Engineer: The target is a sulfhydryl oxidase from Iridoviridae, possibly a single domain of it, and the binder is a nanobody.

Target sequence: MYARANELYQQPIEVKVTTTTQGSSYDPDAFGPAFWFTFHNATTTYPNRPTIFVQDGMKKIIGNMPLLIPCLACKEHFFAFLKTVDLDQATSSRENLFKFFVDAHNYVNRRFMKPEMSLSDAKKMYGFDKPGVGSMVRITYS

Starting nanobody: QVQLVESGGGLVQAGGSLRLSCAASGSTFSEMSMGWYRQAPGKQRELVAAITFLGKLRYADSVKGRFTLSRDNAKNTVYLQMNSLKPEDTAVYYCNVFYRESYWGQGTQVTVSS

Computed backbone of the complex, before any changes:
Amino acid sequence: MYARANELYQQPIEVKVTTTTQGSSYDPDAFGPAFWFTFHNATTTYPNRPTIFVQDGMKKIIGNMPLLIPCLACKEHFFAFLKTVDLDQATSSRENLFKFFVDAHNYVNRRFMKPEMSLSDAKKMYGFDKPGVGSMVRITYS
Amino acid sequence: QVQLVESGGGLVQAGGSLRLSCAASGSTFSEMSMGWYRQAPGKQRELVAAITFLGKLRYADSVKGRFTLSRDNAKNTVYLQMNSLKPEDTAVYYCNVFYRESYWGQGTQVTVSS
Repeated sequence: MYARANELYQQPIEVKVTTTTQGSSYDPDAFGPAFWFTFHNATTTYPNRPTIFVQDGMKKIIGNMPLLIPCLACKEHFFAFLKTVDLDQATSSRENLFKFFVDAHNYVNRRFMKPEMSLSDAKKMYGFDKPGVGSMVRITYS
Repeated sequence: QVQLVESGGGLVQAGGSLRLSCAASGSTFSEMSMGWYRQAPGKQRELVAAITFLGKLRYADSVKGRFTLSRDNAKNTVYLQMNSLKPEDTAVYYCNVFYRESYWGQGTQVTVSS
């Protein structure tokens, strides 16, 4: 078997799922990688020019995202972050939505004293400029 | 509105110890993530040690086993105990606190002579 040249030089998106750590499944280090992968990856398929119906749907999703976070203090901080966001602007295009989720992730990383990622590096990581093809993914269970 | 007071830096011989402290003012101290970063000349600022608002400790690999971060909520203070210091630990050490935004101390110089 041989790999295509793109596969040889591209690194997969690494998603680490912690199943046997000393922590709880409610630990942000346990659920966070899968949580953020889901949203960063999904936003690459958002329309460049969404209809009002699609945009309204995404605003409702973002506004209720804290309900999906199994950490009370994390919910409160994410809600506070959302109050600073112009959701009309954030959901107005594929690029703006991708930028919103990068900004949200970086806010949370600052909260956890973790490295931030630039928009350009995130776009490269998630294949933002390669719509419709997706990225290679490596899921590591431990 | 968070004010940070750093202390404890200085000059020490390799193998020695120093203790840094950072006192934070603010009514939400227990909701803050706090820690220490360092920056050597010509290098990027890097995380040394942190304790998150959930109580989880983080250490750079280069300091694990030598540095210990602790937190005194009654005094709104974090301490960095630095043992077995090496010349490569020489840097300006900055206290960092995050609640809804980052607050940085002015930095304290740590110099480890060989």

Where do they meet?

Analyst: The site spans target helix residues Asp29, Ala73, Glu76, His77, Ala80, Tyr107, Arg110, Arg111 and Phe112, and loop residues Asp27, Cys71, Met113 and Lys114. Every structure here is modelled and every binding outcome is a prediction from it, with nothing measured. Nanobody numbering is sequential, not an antibody scheme.

Engineer: The starting design is our incumbent. What does p.Glu31Leu/p.Arg58Gly do to it?

Analyst: Glu31 in CDR1 grazes target His77. Arg58 in CDR2 forms a salt bridge with target Asp29, hydrogen-bonds to the Phe112 backbone and lies against the like-charged Lys114. Computed binding goes down sharply, and no reliable pose emerges. Losing arginine's polar bonds is a plausible cause, though the edits aren't separated.

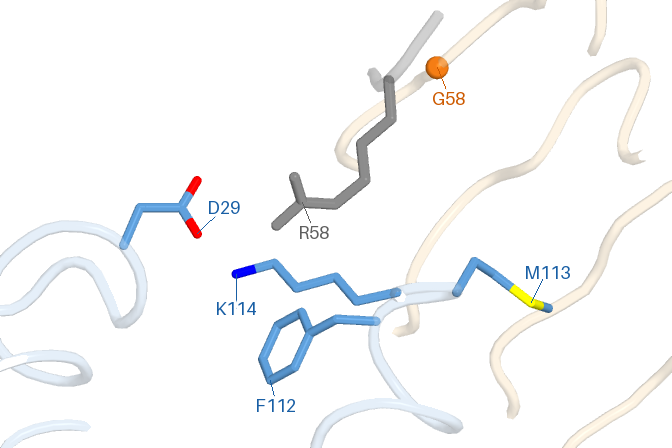
Binder edit p.Arg58Gly near target Asp29, Phe112 and Lys114, with the old side chain gray, the new one orange and target residues blue. Dashes in these pictures mark polar contacts in a single prediction; the description keeps to bonds found in a majority of the models.

Engineer: What about p.Leu54Ile/p.Phe98Tyr?

Analyst: Leu54 in CDR2 rests against target Pro28, Cys71 and Phe112, and Phe98 in CDR3 against target Tyr107, Arg110 and Arg111. Predicted affinity is essentially unchanged, so the incumbent stays. Ile54 loses Cys71 and Tyr98 loses Tyr107, but these similar side chains apparently preserve enough packing.

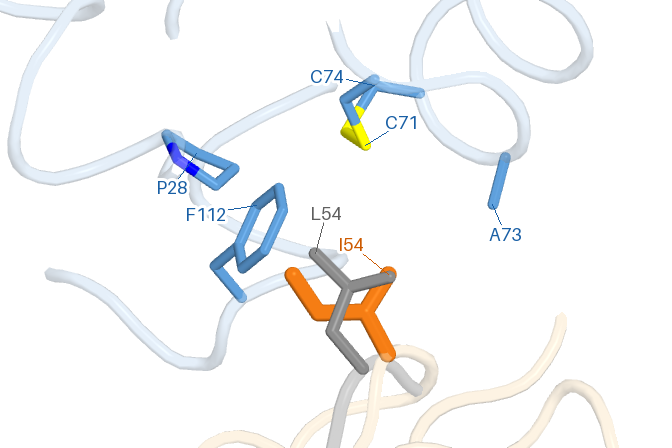
Edit p.Leu54Ile beside target Pro28, Cys71 and Phe112.

Engineer: And p.Phe53Tyr/p.Arg58Lys?

Analyst: Phe53 in CDR2 nestles among target Ala73, His77, Arg111 and Phe112, while Arg58 bonds to target Asp29 and Phe112. The variant is predicted to bind more weakly, and its placement is uncertain. The added hydroxyl may fit poorly, or lysine may keep arginine's charge without its hydrogen-bonding geometry.

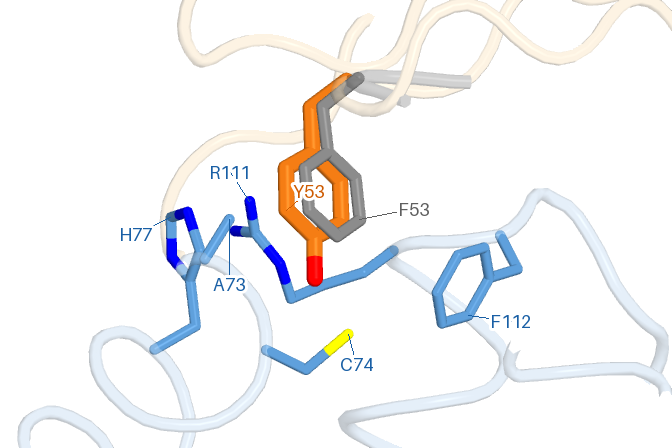
Edit p.Phe53Tyr among target Ala73, His77, Arg111 and Phe112.

Engineer: How does p.Thr52Ile/p.Leu54Gly/p.Arg100Asp fare?

Analyst: Thr52 and Leu54 in CDR2 both touch target Phe112, and Arg100 in CDR3 touches target Ala80. The calculation strongly disfavors this round and gives no dependable structure. Glycine may loosen CDR2, but a bulkier residue at 52 or the charge reversal could also contribute.

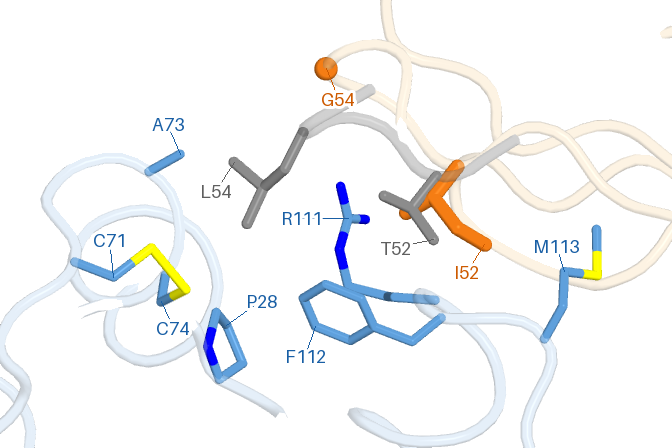
Edits p.Thr52Ile/p.Leu54Gly near target Pro28, Cys71, Phe112 and Met113.

Engineer: What happens with p.Phe53Thr/p.Arg58Glu?

Analyst: These replace the ring lying on target Arg111 and Phe112 and the charge paired with target Asp29. Predicted affinity is much lower. With no trustworthy pose, I can only infer that threonine fills too little space or that Asp29 repels glutamate.

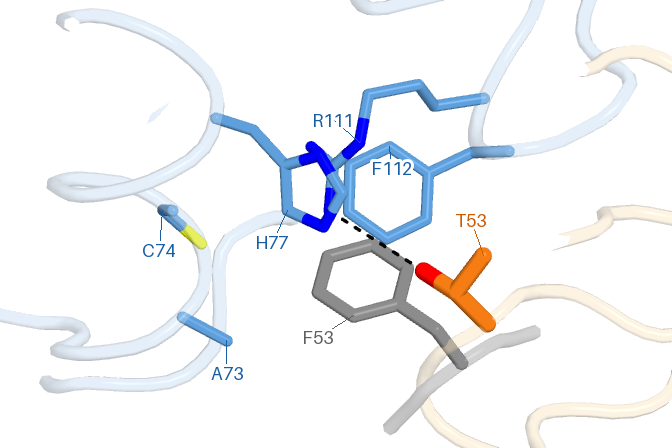
Edit p.Phe53Thr with target Ala73, His77, Arg111 and Phe112.

Engineer: And p.Ser33Ile/p.Thr52Asp/p.Val97Thr?

Analyst: Ser33 in CDR1 hydrogen-bonds to the backbone of target Arg111, Thr52 meets target Phe112, and Val97 in CDR3 skims target Met113. Computed binding goes down steeply, leaving the new contacts unresolved. Isoleucine's side chain cannot make serine's bond, and aspartate puts a charge by a hydrophobic patch, so either might be responsible.

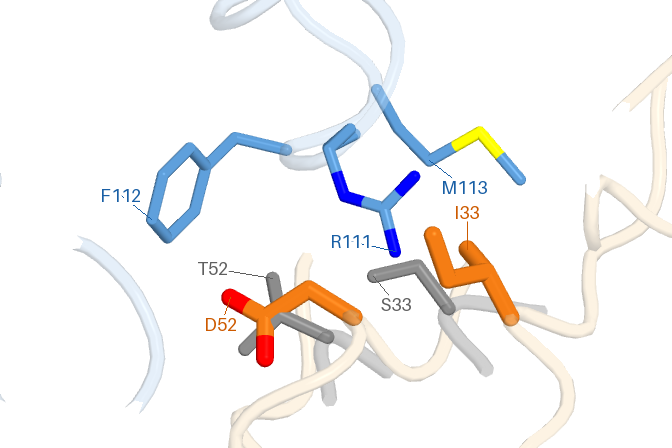
Edits p.Ser33Ile/p.Thr52Asp beside target Arg111, Phe112 and Met113.

Engineer: What comes of p.Leu54Gly/p.Arg100Asn/p.Ser102Asp?

Analyst: Leu54 covers target Pro28, Cys71 and Phe112, Arg100 meets target Ala80, and Ser102 in CDR3 brushes target Arg110. This design is predicted to bind far more weakly and cannot be placed reliably. A floppier CDR2 is again a suspect, as is the more negative CDR3.

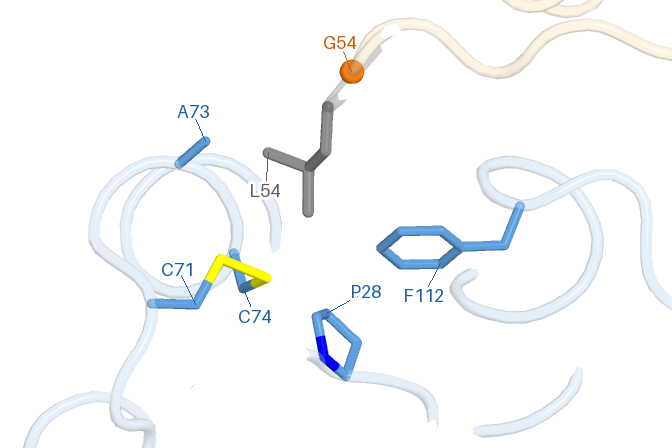
Edit p.Leu54Gly near target Pro28, Cys71 and Phe112.

Engineer: How about p.Thr28Asp/p.Met34Ile/p.Arg100Tyr?

Analyst: In CDR1, Thr28 has no lasting contact and Met34 only grazes target Met113, while Arg100 rests on target Ala80. The modelled interface improves, and this becomes the incumbent, carrying all three edits forward.

Tyr100 lies against target His77 and Ala80 and makes backbone-mediated hydrogen bonds with His77 and Tyr107. Asp28 and Ile34 add no contacts, so tyrosine is the likeliest contributor, though this round doesn't isolate it. Some contacts disappear, including the salt bridge from binder Lys56 to target Asp27.

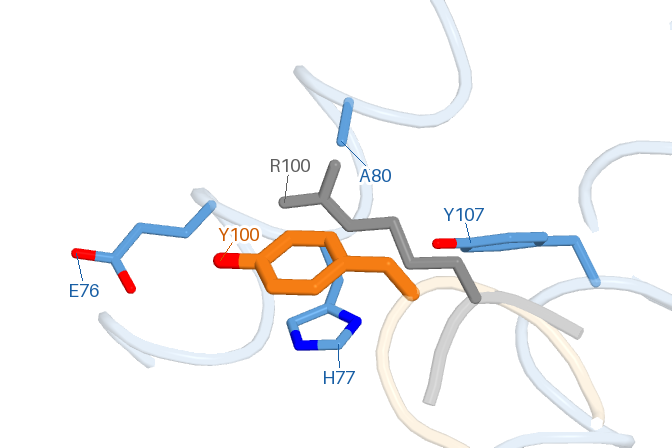
Edit p.Arg100Tyr with target Glu76, His77, Ala80 and Tyr107.

Engineer: On that incumbent, what does p.Arg58Leu/p.Tyr100Arg do?

Analyst: Arg58 now bonds to the backbone of target Phe112 and touches Met113 and Lys114, and Tyr100 has the contacts just described. Predicted affinity is lower. Leu58 hardly reaches target Phe112 and Met113, and Arg100 only skims target Tyr107. The lost bonds and packing probably outweigh gains such as a hydrogen bond from binder Ser102 to target Arg110.

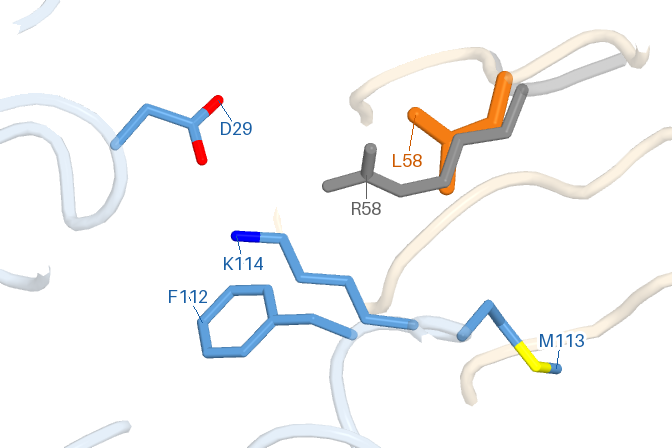
Edit p.Arg58Leu near target Asp29, Phe112, Met113 and Lys114.

Engineer: And p.Glu31Pro/p.Ser102Thr?

Analyst: Both old residues are peripheral, Glu31 brushing target Arg111 and Ser102 target Arg110. The modelled interface deteriorates greatly. Pro31 has no stable contact, Thr102 stays marginal, and binder Tyr100 loses its bond to target Tyr107, although Lys56 regains target Asp27. The contacts don't explain so large a drop, but proline might distort CDR1.

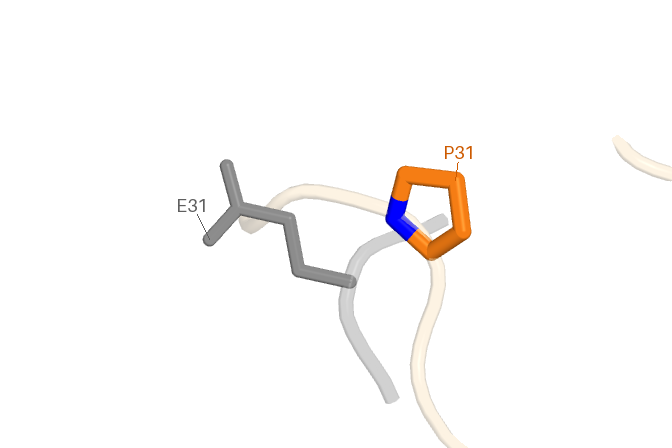
Edit p.Glu31Pro, with no target residue close enough to draw.

Engineer: What about p.Glu31Leu/p.Leu54Gly?

Analyst: Glu31 has that faint contact with target Arg111, and Leu54 leans on target Pro28 and Phe112. Computed binding goes down. Neither replacement holds a steady contact. Glycine may give up packing while making the loop more flexible, though the edit at 31 could share the blame.

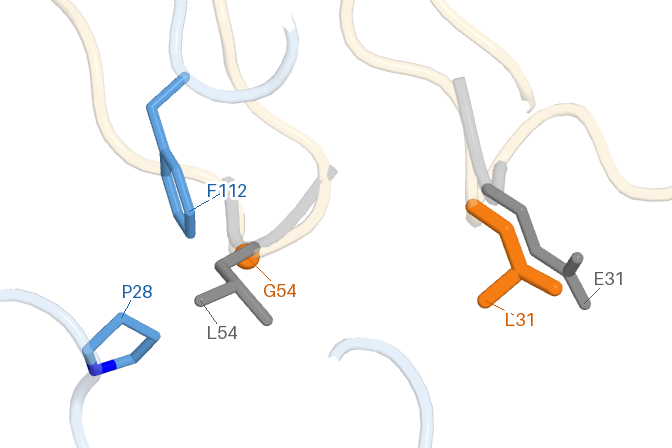
Edits p.Glu31Leu/p.Leu54Gly with target Pro28 and Phe112.

Engineer: How does p.Leu54Pro/p.Gly55Asn fare?

Analyst: Leu54 again starts on target Pro28 and Phe112, and its neighbor Gly55 has no persistent partner. The pair is predicted to bind more tightly, and both edits join the incumbent.

Neither new residue keeps a steady hold on the target. Elsewhere, binder Leu47 and Thr52 gain contact with target Met113 and Lys56 recovers its salt bridge to target Asp27, while binder Ser33 and Arg58 lose some packing. Adding proline and removing glycine both restrict a backbone, so CDR2 may settle into a more suitable shape. That would fit isoleucine being tolerated at 54 while every design with glycine there falls behind.

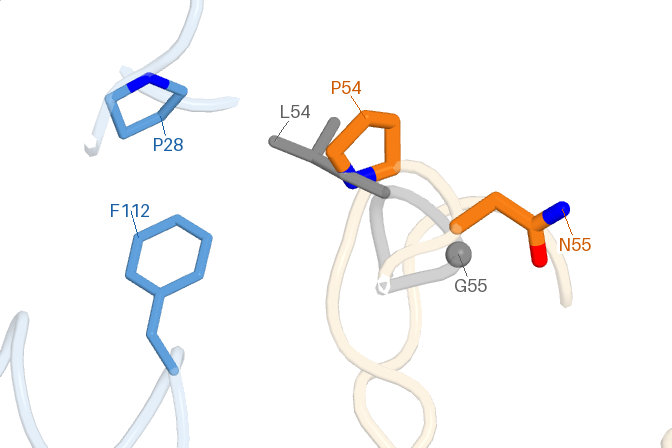
Edits p.Leu54Pro/p.Gly55Asn near target Pro28 and Phe112.

Engineer: What follows from p.Glu31Asn/p.Gly35Tyr/p.Tyr100Thr?

Analyst: Glu31 now sits near the like-charged target Glu76, and Gly35 in CDR1 just reaches target Met113. Tyr100 engages target Glu76, His77, Ala80 and Tyr107. The round is heavily disfavored by the calculation, with no convincing pose. Losing the ring at 100 or crowding position 35 may overwhelm any relief of repulsion.

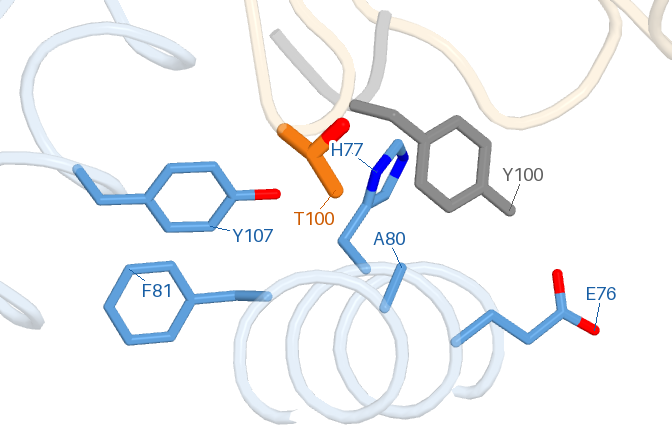
Edit p.Tyr100Thr among target Glu76, His77, Ala80 and Tyr107.

Engineer: And p.Lys56Pro/p.Asn96Leu?

Analyst: Lys56 in CDR2 forms salt bridges with target Asp27 and Asp29, and Asn96 in CDR3 touches target Met113. The modelled interface deteriorates. Leu96 keeps its contact, but Pro56 scarcely reaches Asp29. Binder Phe53 trades packing on target Arg111 and Phe112 for a backbone hydrogen bond, and Pro54 gains target Pro28 and Cys71. The lost salt bridges are the likeliest cost.

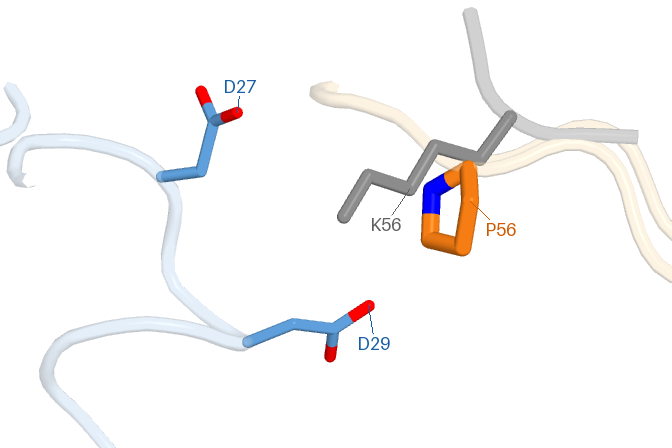
Edit p.Lys56Pro beside target Asp27 and Asp29.

Engineer: What does p.Ser33Tyr/p.Tyr99Phe/p.Tyr100His do?

Analyst: Ser33 bonds to the backbone of target Arg111, Tyr99 in CDR3 grazes target His77, and Tyr100 covers the patch around that histidine. Predicted affinity is far lower, and the binding geometry is uncertain. Tyrosine may be too large for serine's place, and histidine may cover the patch less well.

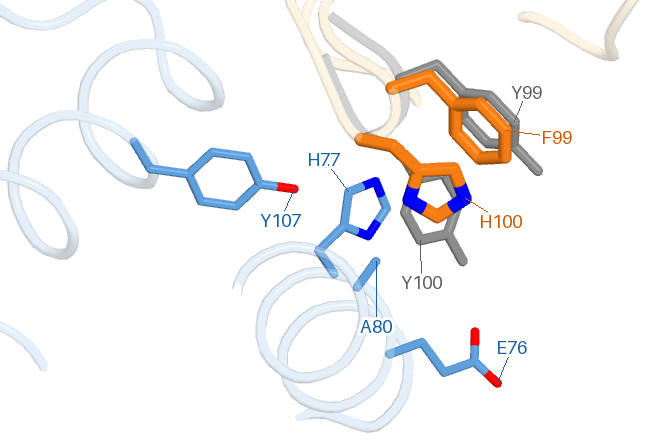
Edits p.Tyr99Phe/p.Tyr100His laid onto the earlier design's pose, with target Glu76, His77, Ala80 and Tyr107.

Engineer: Which design comes out best overall?

Analyst: The one carrying p.Thr28Asp/p.Met34Ile/p.Leu54Pro/p.Gly55Asn/p.Arg100Tyr. Its predicted affinity is much higher than the starting design's, with moderate confidence in the modelled interface.

Final sequence: QVQLVESGGGLVQAGGSLRLSCAASGSDFSEMSIGWYRQAPGKQRELVAAITFPNKLRYADSVKGRFTLSRDNAKNTVYLQMNSLKPEDTAVYYCNVFYYESYWGQGTQVTVSS

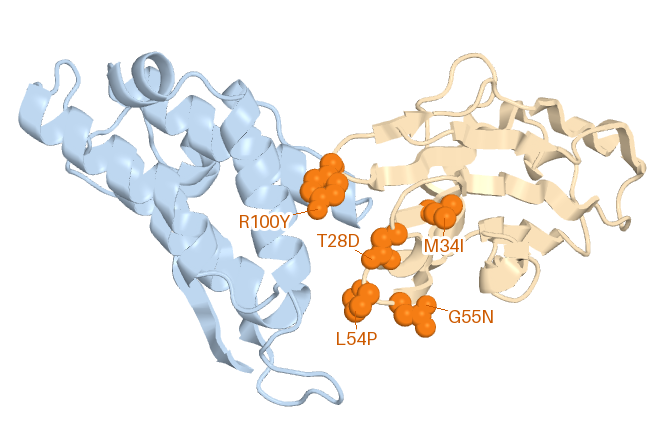
The whole final complex, with the target pale blue, the binder pale orange and side chains that differ from the start as orange spheres.

Engineer: So what does this target want from a binder?

Analyst: The predictions favor aromatic rings against its helices: binder Phe53 on target Ala73, Arg111 and Phe112, Phe98 on target His77, Tyr107, Arg110 and Arg111, and Tyr100 on target Glu76, His77 and Ala80. Tyrosine also appears tolerated at 98.

They favor polar anchors too, with positive Lys56 facing target Asp27 and Asp29, and small Ser33 and long Arg58 bonding to the target backbone from Arg111 to Met113. Binder Tyr37, Leu47, Ala50, Thr52 and Asn96 surround that methionine, while Pro54 with Asn55 seems to help through loop shape.

The calculation disfavors designs that put glycine at 54, remove those anchors, swap out Phe53 or Tyr100, add bulk at 35 or 52, or replace Glu31. Because the edits come in groups, each of these warnings about a single position remains an inference.